Scientist: Which surface of the target does this minibinder cover?

Colleague: A face made mostly of strands, with some adjoining loops, on a tailed bacteriophage (Siphoviridae) protein listed as portal protein, 15 protein, head protein. Every structure and outcome here comes from computation, not laboratory measurement.

Scientist: The target sequence is MAEPLKYNKNIDLVKGESNLLFIAGLPVAYAKKDDFKFSPSTIDVASKFSGKYADKMGGKNEWSLSVEAFVSKTSGHMSYEALENIAASGKAVPFEICAVTLVDDNGVRSITKGAVFRKGRVTVSDLSKASSAGEYETCTCTLNGSGPLLNAEGNEIGSTEALTAAGVTIS

The 66-residue binder starts as SNEEKEILLQVLMQEMYQDYKENGEFTEEQIKKYKKELMNILGLSEEEAEKDVEEIIEMIKEMASN

The two are predicted to dock like this:
């Protein structure tokens, strides 16, 4: 049974707090602009009773992320061609943003995947190549949410569970 | 593992990008650090790592100018 982590030195957790985006399980560089566009939608409920009931009913939330990514030309990594095929397929793939902690212990660097910030599924659109040099390139694209945007616990953002986890009380 | 190497590479490129945004250039000390990290991550010779660092720097500068 693992004991609770006892923090008594910097050597256990050295900084290096990078948020990495994972698309289809492959790491992609952190977006340099907006993390998210979160646009709540409302359901336009045609009511025979007239009044404000439509304003009280929330719709499905829409979300997207604009990404500028480092990609590799190397097979087996997230490449421009991999993203192009995902985009052309129209299929939603797993998406995750999580912390990555870099630990430098005895001059040996290692990484630990840390807390999930957000996860869900996305489609890829508006893909274009931005810059390229040798084996390295960048591209831009839009990730469009497909289904709910989830917190670390797997609860939909805006749900009762997610509100409680965030310390928000709605009365 | 290949996943760990990819994550380390992405973290390195992210660090290089942030360093450039903060300073507008790369110091010789930073370049030495990046080369050493690439050698460790990808198993490159010093000559290969120097070439790759130059490519990543060129890419970052182009990216930042847009």
């Amino acid at each position: 049974m693992a004991e609770p982590l006892k923090y008594n030195k910097n050597i256990d957790l050295v900084k290096g707090e990078s948020n990495l985006l994972f698309i289809a399980g492959l790491p992609v560089a952190y977006a340099k602009k907006d993390d998210f566009k979160f646009s709540p939608s409302t359901i336009d409920v045609a009511s025979k009773f007239s009044g404000k009931y439509a304003d009280k009913m929330g719709g499905k939330n829409e979300w997207s992320l604009s990404v500028e990514a480092f990609v590799s030309k190397t097979s087996g990594h997230m490449s421009y061609e991999a993203l192009e095929n995902i985009a052309a397929s129209g299929k939603a793939v797993p998406f995750e943003i999580c912390a990555v902690t870099l630990v430098d212990d005895n001059g040996v660097r290692s990484i630990t995947k840390g807390a999930v910030f957000r996860k869900g599924r996305v489609t890829v659109s508006d893909l274009s190549k931005a810059s390229s040099a040798g084996e390295y390139e960048t591209c831009t694209c839009t990730l469009n949410g497909s289904g709910p945007l989830l917190n670390a616990e797997g609860n939909e953002i805006g749900s009762t569970e997610a509100l409680t986890a965030a310390g928000v009380t709605i009365s | 593992s290949n996943e760990e190497k990819e994550i380390l590479l992405q973290v390195l490129m992210q660090e290089m990008y942030q360093d450039y945004k903060e300073n507008g250039e790369f110091t010789e000390e930073q370049i030495k650090k990046y080369k050493k990290e690439l050698m460790n991550i990808l198993g490159l010779s010093e000559e290969e790592a120097e070439k790759d660092v130059e490519e990543i720097i060129e890419m970052i500068k182009e990216m930042a100018s847009n």

How do they meet?

Colleague: The binder's first helix lies against target P27, I111 and F70, its second offers E37 to target R109, and its third covers the target from S131 to T138.

Scientist: What happens with E55→D and M59→V in the binder's third helix?

Colleague: Predicted binding is improved, making this candidate the baseline. The shorter D55 gives up target G134 and a hydrogen bond to the E135 backbone, but keeps A133 and meets Y136. V59 loses target F70, E137 and a backbone hydrogen bond to S131, while adding S132 and A133. Compact side chains may suit this stretch, though neither substitution can take the credit alone.

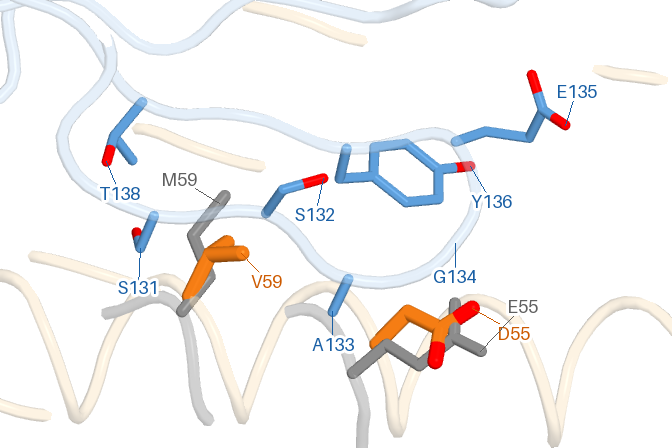
M59→V and E55→D near target S131, A133 and Y136, with old side chains gray, new ones orange and target residues blue. Each close-up shows one of several predicted models, with close polar atoms joined by dashes; the discussion ignores those that don't recur across predictions.

Scientist: How about E4→P, L8→K and M63→I?

Colleague: That ranks lower, with no reliable placement of the binder. In the baseline, E4 and L8 contact target I111, and M63 reaches E68, F70 and T138. Proline lacks a backbone hydrogen bond donor, lysine brings charge to a nonpolar contact, and isoleucine has less reach; any could be responsible.

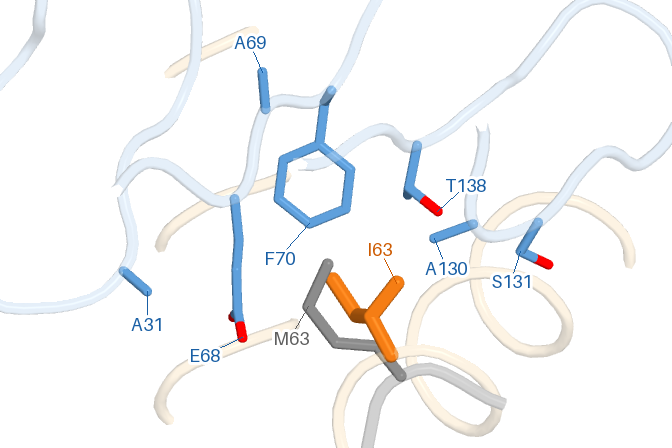
M63→I near target E68, F70 and T138.

Scientist: And L8→Q with V59→E?

Colleague: Predicted affinity falls sharply, and again the binding position is uncertain. Two nonpolar side chains, one against target I111 and one beside A133 and Y136, turn polar. Burying them would plausibly cost favorable contacts with water.

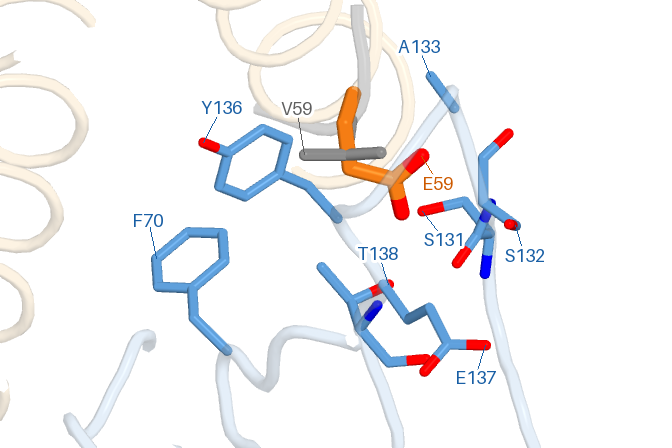
V59→E laid onto the baseline pose, near target S131, A133 and Y136.

Scientist: What does D52→H do by itself?

Colleague: It comes out ahead in the prediction and is carried forward. Both side chains in the third helix touch and hydrogen-bond to target Y136, so the contacts alone don't explain it. Perhaps the ring fits the tyrosine better, or removing a negative charge near target E135 helps.

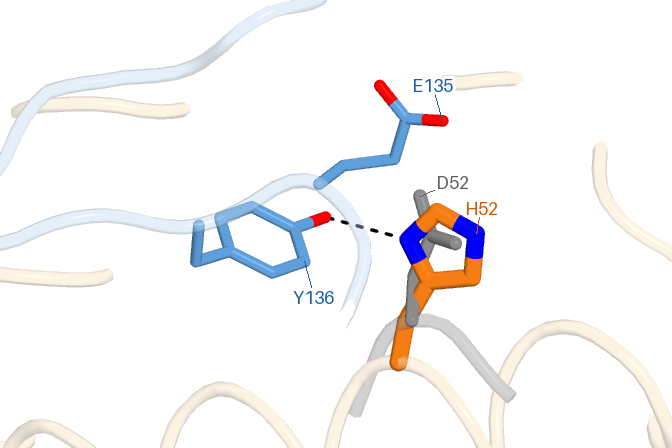
D52→H beside target E135 and Y136.

Scientist: What about I7→M in the first helix?

Colleague: Predicted affinity rises, so M7 joins the baseline. Isoleucine touches target F22, P27 and I111. Methionine lets go of P27 here but adds L20, T112 and K113. Its longer, flexible chain seems to fill this largely hydrophobic patch more fully.

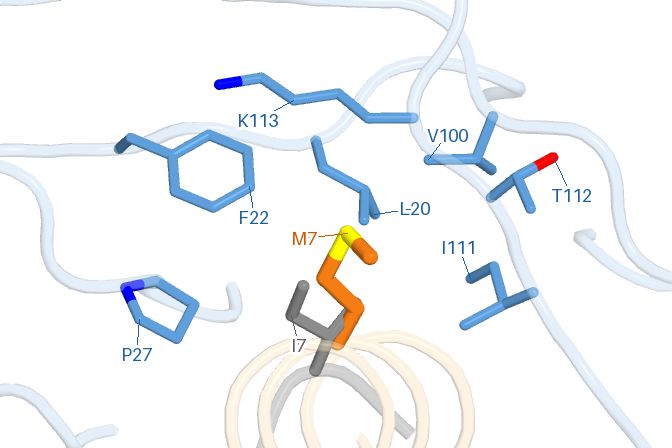
I7→M among target L20, F22, P27 and I111.

Scientist: Suppose we combine H52→E and E62→Y?

Colleague: The candidate ranks lower. E52 keeps the hydrogen bond to target Y136, and Y62, further along the third helix, adds target A130 to S131. Binder M7 loses target T112. Restoring an acid at 52 may undo histidine's benefit, but the tyrosine could also contribute.

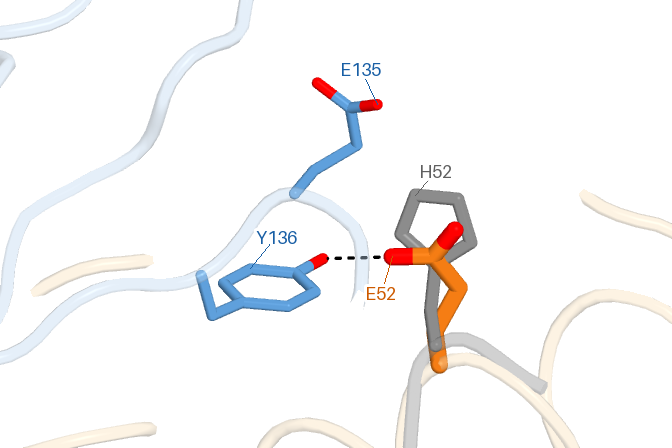
H52→E beside target E135 and Y136.

Scientist: How do L8→F and V11→L fare?

Colleague: Predicted binding is reduced. F8 adds target L102 and S110, while L11 trades L20 for V100. The binder shifts, and its E4 and M7 lose contacts. The extra bulk may push the first helix out of its fit.

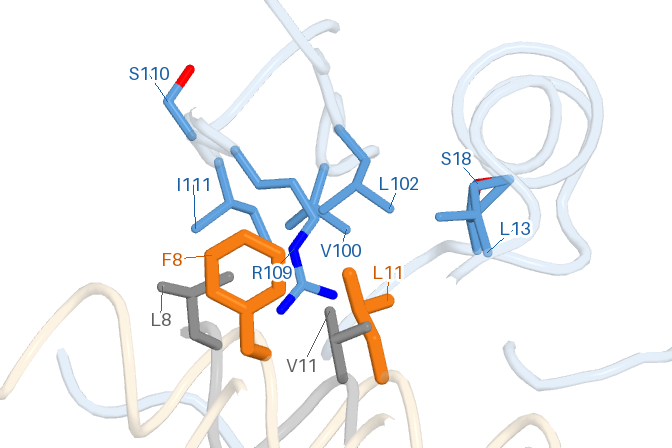
V11→L and L8→F near target V100, L102 and I111.

Scientist: What of K5→E, D55→V and E62→M?

Colleague: They come out far behind in the prediction. Position 5 still only grazes target H77, 55 still meets A133 and Y136, and 62 still meets S131. Binder E4 and M7 lose some contacts and N40 gains a hydrogen bond, but little here explains so large a drop.

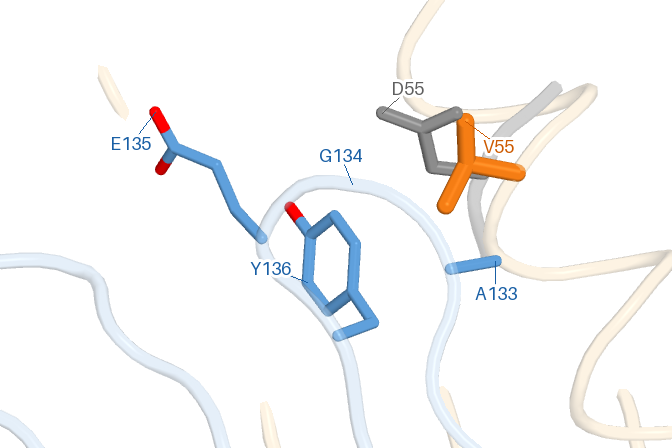
D55→V near target A133 and Y136.

Scientist: And reversing a charge with E15→R?

Colleague: Predicted binding is essentially unchanged, and the baseline stays. The first helix loses its salt bridge to target R109, and the arginine only brushes target L13. That bridge appears dispensable, perhaps because exposed charge pairs compete with water.

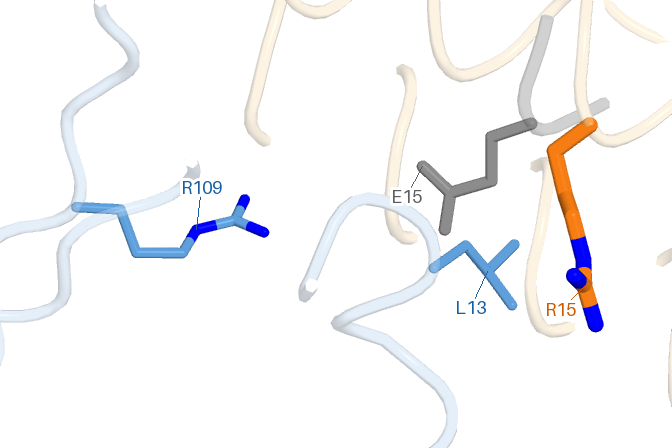
E15→R near target L13 and R109.

Scientist: What follows from E6→Y, H52→I and N66→I?

Colleague: Predicted affinity falls. Y6 keeps target G76 but loses P27 and H77, and I52 cannot hydrogen-bond to Y136. At the binder's tail, I66 gains target A130, while binder M63 loses F70. The losses plausibly outweigh the additions.

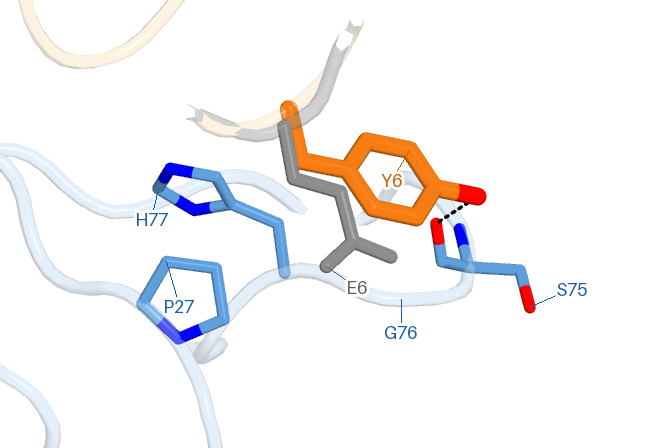
E6→Y near target P27, G76 and H77.

Scientist: How about E6→S, E58→M and E62→R?

Colleague: Together they rank about level with the baseline, which stays. S6 loses target G76 but hydrogen-bonds to H77. M58 touches target A133 as glutamate does, and R62 adds a hydrogen bond to the A130 backbone. Gains and losses could be cancelling.

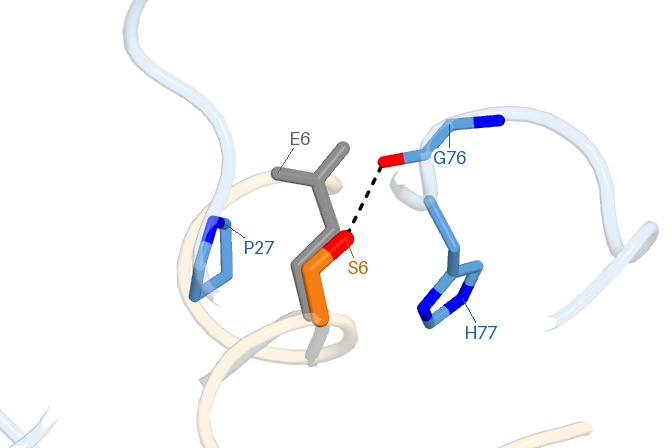
E6→S beside target P27, G76 and H77.

Scientist: What happens with E3→W, Q18→E and D19→W?

Colleague: This candidate ranks higher and becomes the baseline. Position 3, just before the first helix, swaps a glancing touch on target K113 for one on G25. Within that helix, E18 grazes target K32, and W19 has no consistent contact. Binder L9 newly meets target Y136, so the benefit may be indirect; the substitutions' own contacts explain little.

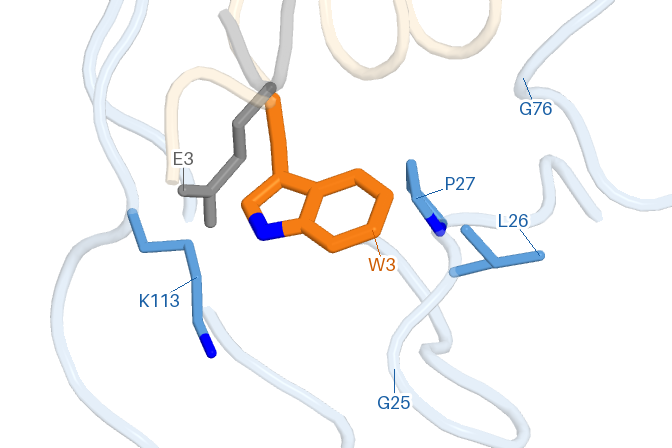
E3→W near target G25, P27 and K113.

Scientist: And E6→S on its own?

Colleague: Predicted binding is reduced. Glutamate spans target P27, G76 and H77, whereas serine now touches only H77, without the hydrogen bond. Binder W3 picks up P27, but in this setting serine seems too short to replace the glutamate.

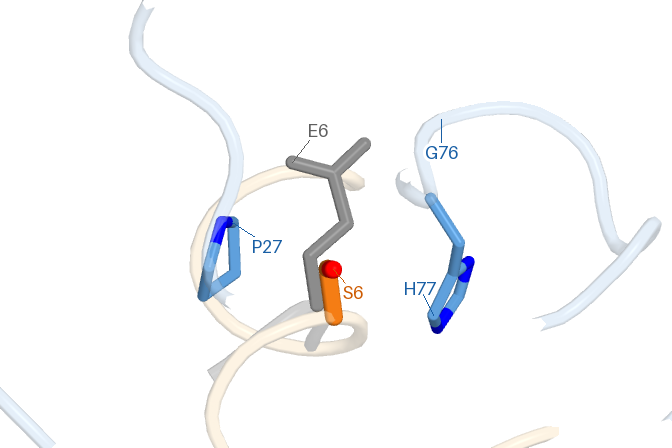
E6→S near target P27, G76 and H77.

Scientist: What about N2→M, K33→Y and E62→R?

Colleague: The prediction puts them behind. M2 stays clear of the target. Y33, in the second helix, gains target L5, L13 and a hydrogen bond to R109, and R62 bonds to the target's S132 backbone. However, binder E15 loses its salt bridge and L9 loses target Y136. New contacts need not improve the whole interface.

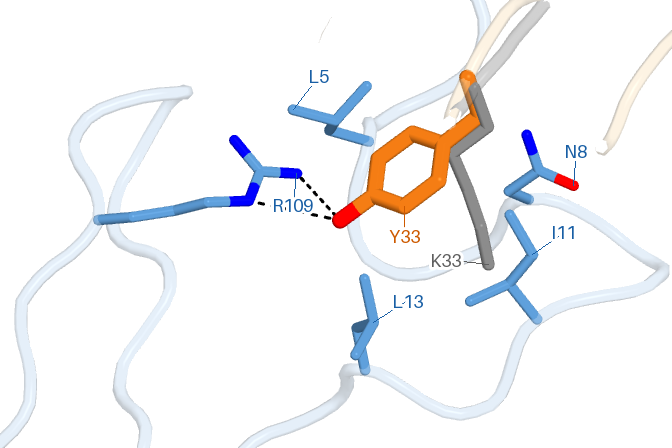
K33→Y near target L5, L13 and R109, with the old binder laid onto the new pose.

Scientist: What does E62→R do alone?

Colleague: It ranks lower. Arginine keeps target S131 and adds the hydrogen bond to the S132 backbone, so the contacts don't account for the result. This substitution may contribute to the previous candidate's decline.

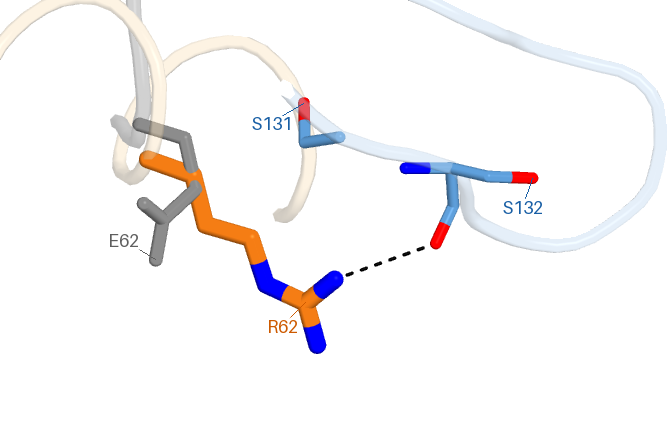
E62→R beside target S131 and S132.

Scientist: And N2→M with E58→M and E62→R?

Colleague: Predicted affinity falls steeply. M2 again makes no steady contact, M58 keeps target A133, and R62 bonds to S132. Binder E6 and Q14 gain hydrogen bonds, while L9 loses target Y136. The drop exceeds that of R62 alone, suggesting that one or both methionines add a cost here.

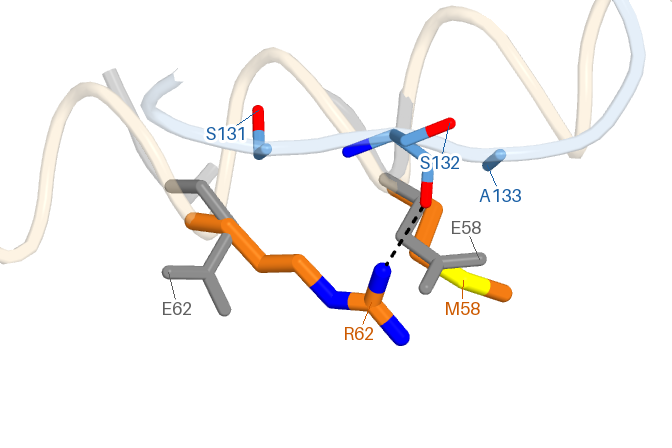
E62→R and E58→M near target S131, S132 and A133.

Scientist: Which design is best overall?

Colleague: The one carrying E3→W, I7→M, Q18→E, D19→W, D52→H, E55→D and M59→V. It ranks far above the start, with a confidently predicted interface.

Its sequence is SNWEKEMLLQVLMQEMYEWYKENGEFTEEQIKKYKKELMNILGLSEEEAEKHVEDIIEVIKEMASN

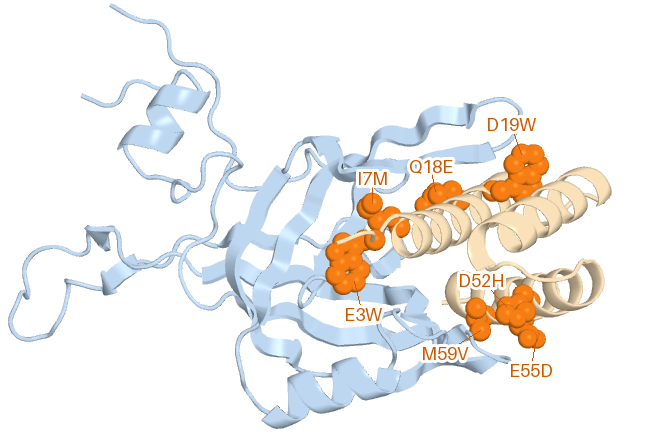
The final complex, with the target pale blue, the binder pale orange and side chains that differ from the start as orange spheres.

Scientist: So what does this target want from a binder?

Colleague: The predictions favor nonpolar side chains of fitting size on two patches. Binder M7 and L8 cover the patch around target I111, with M7 reaching L20 and F22. Binder M13, Y17, I56, V59, I60 and M63 cover the region of target F70 and Y136.

Polar residues complete the interface: binder H52 and D55 against target Y136, E4 and Q10 bonding to the target backbone, E6 spanning P27 to H77, and E37 and the seemingly optional E15 pairing with R109.

The clearest preferences, from single substitutions, are methionine over isoleucine at 7, histidine over aspartate at 52, and glutamate over serine at 6 and over arginine at 62. More tentatively, since these come from combined substitutions, the predictions favor avoiding polar side chains at 8 and 59 and extra bulk at 8 and 11.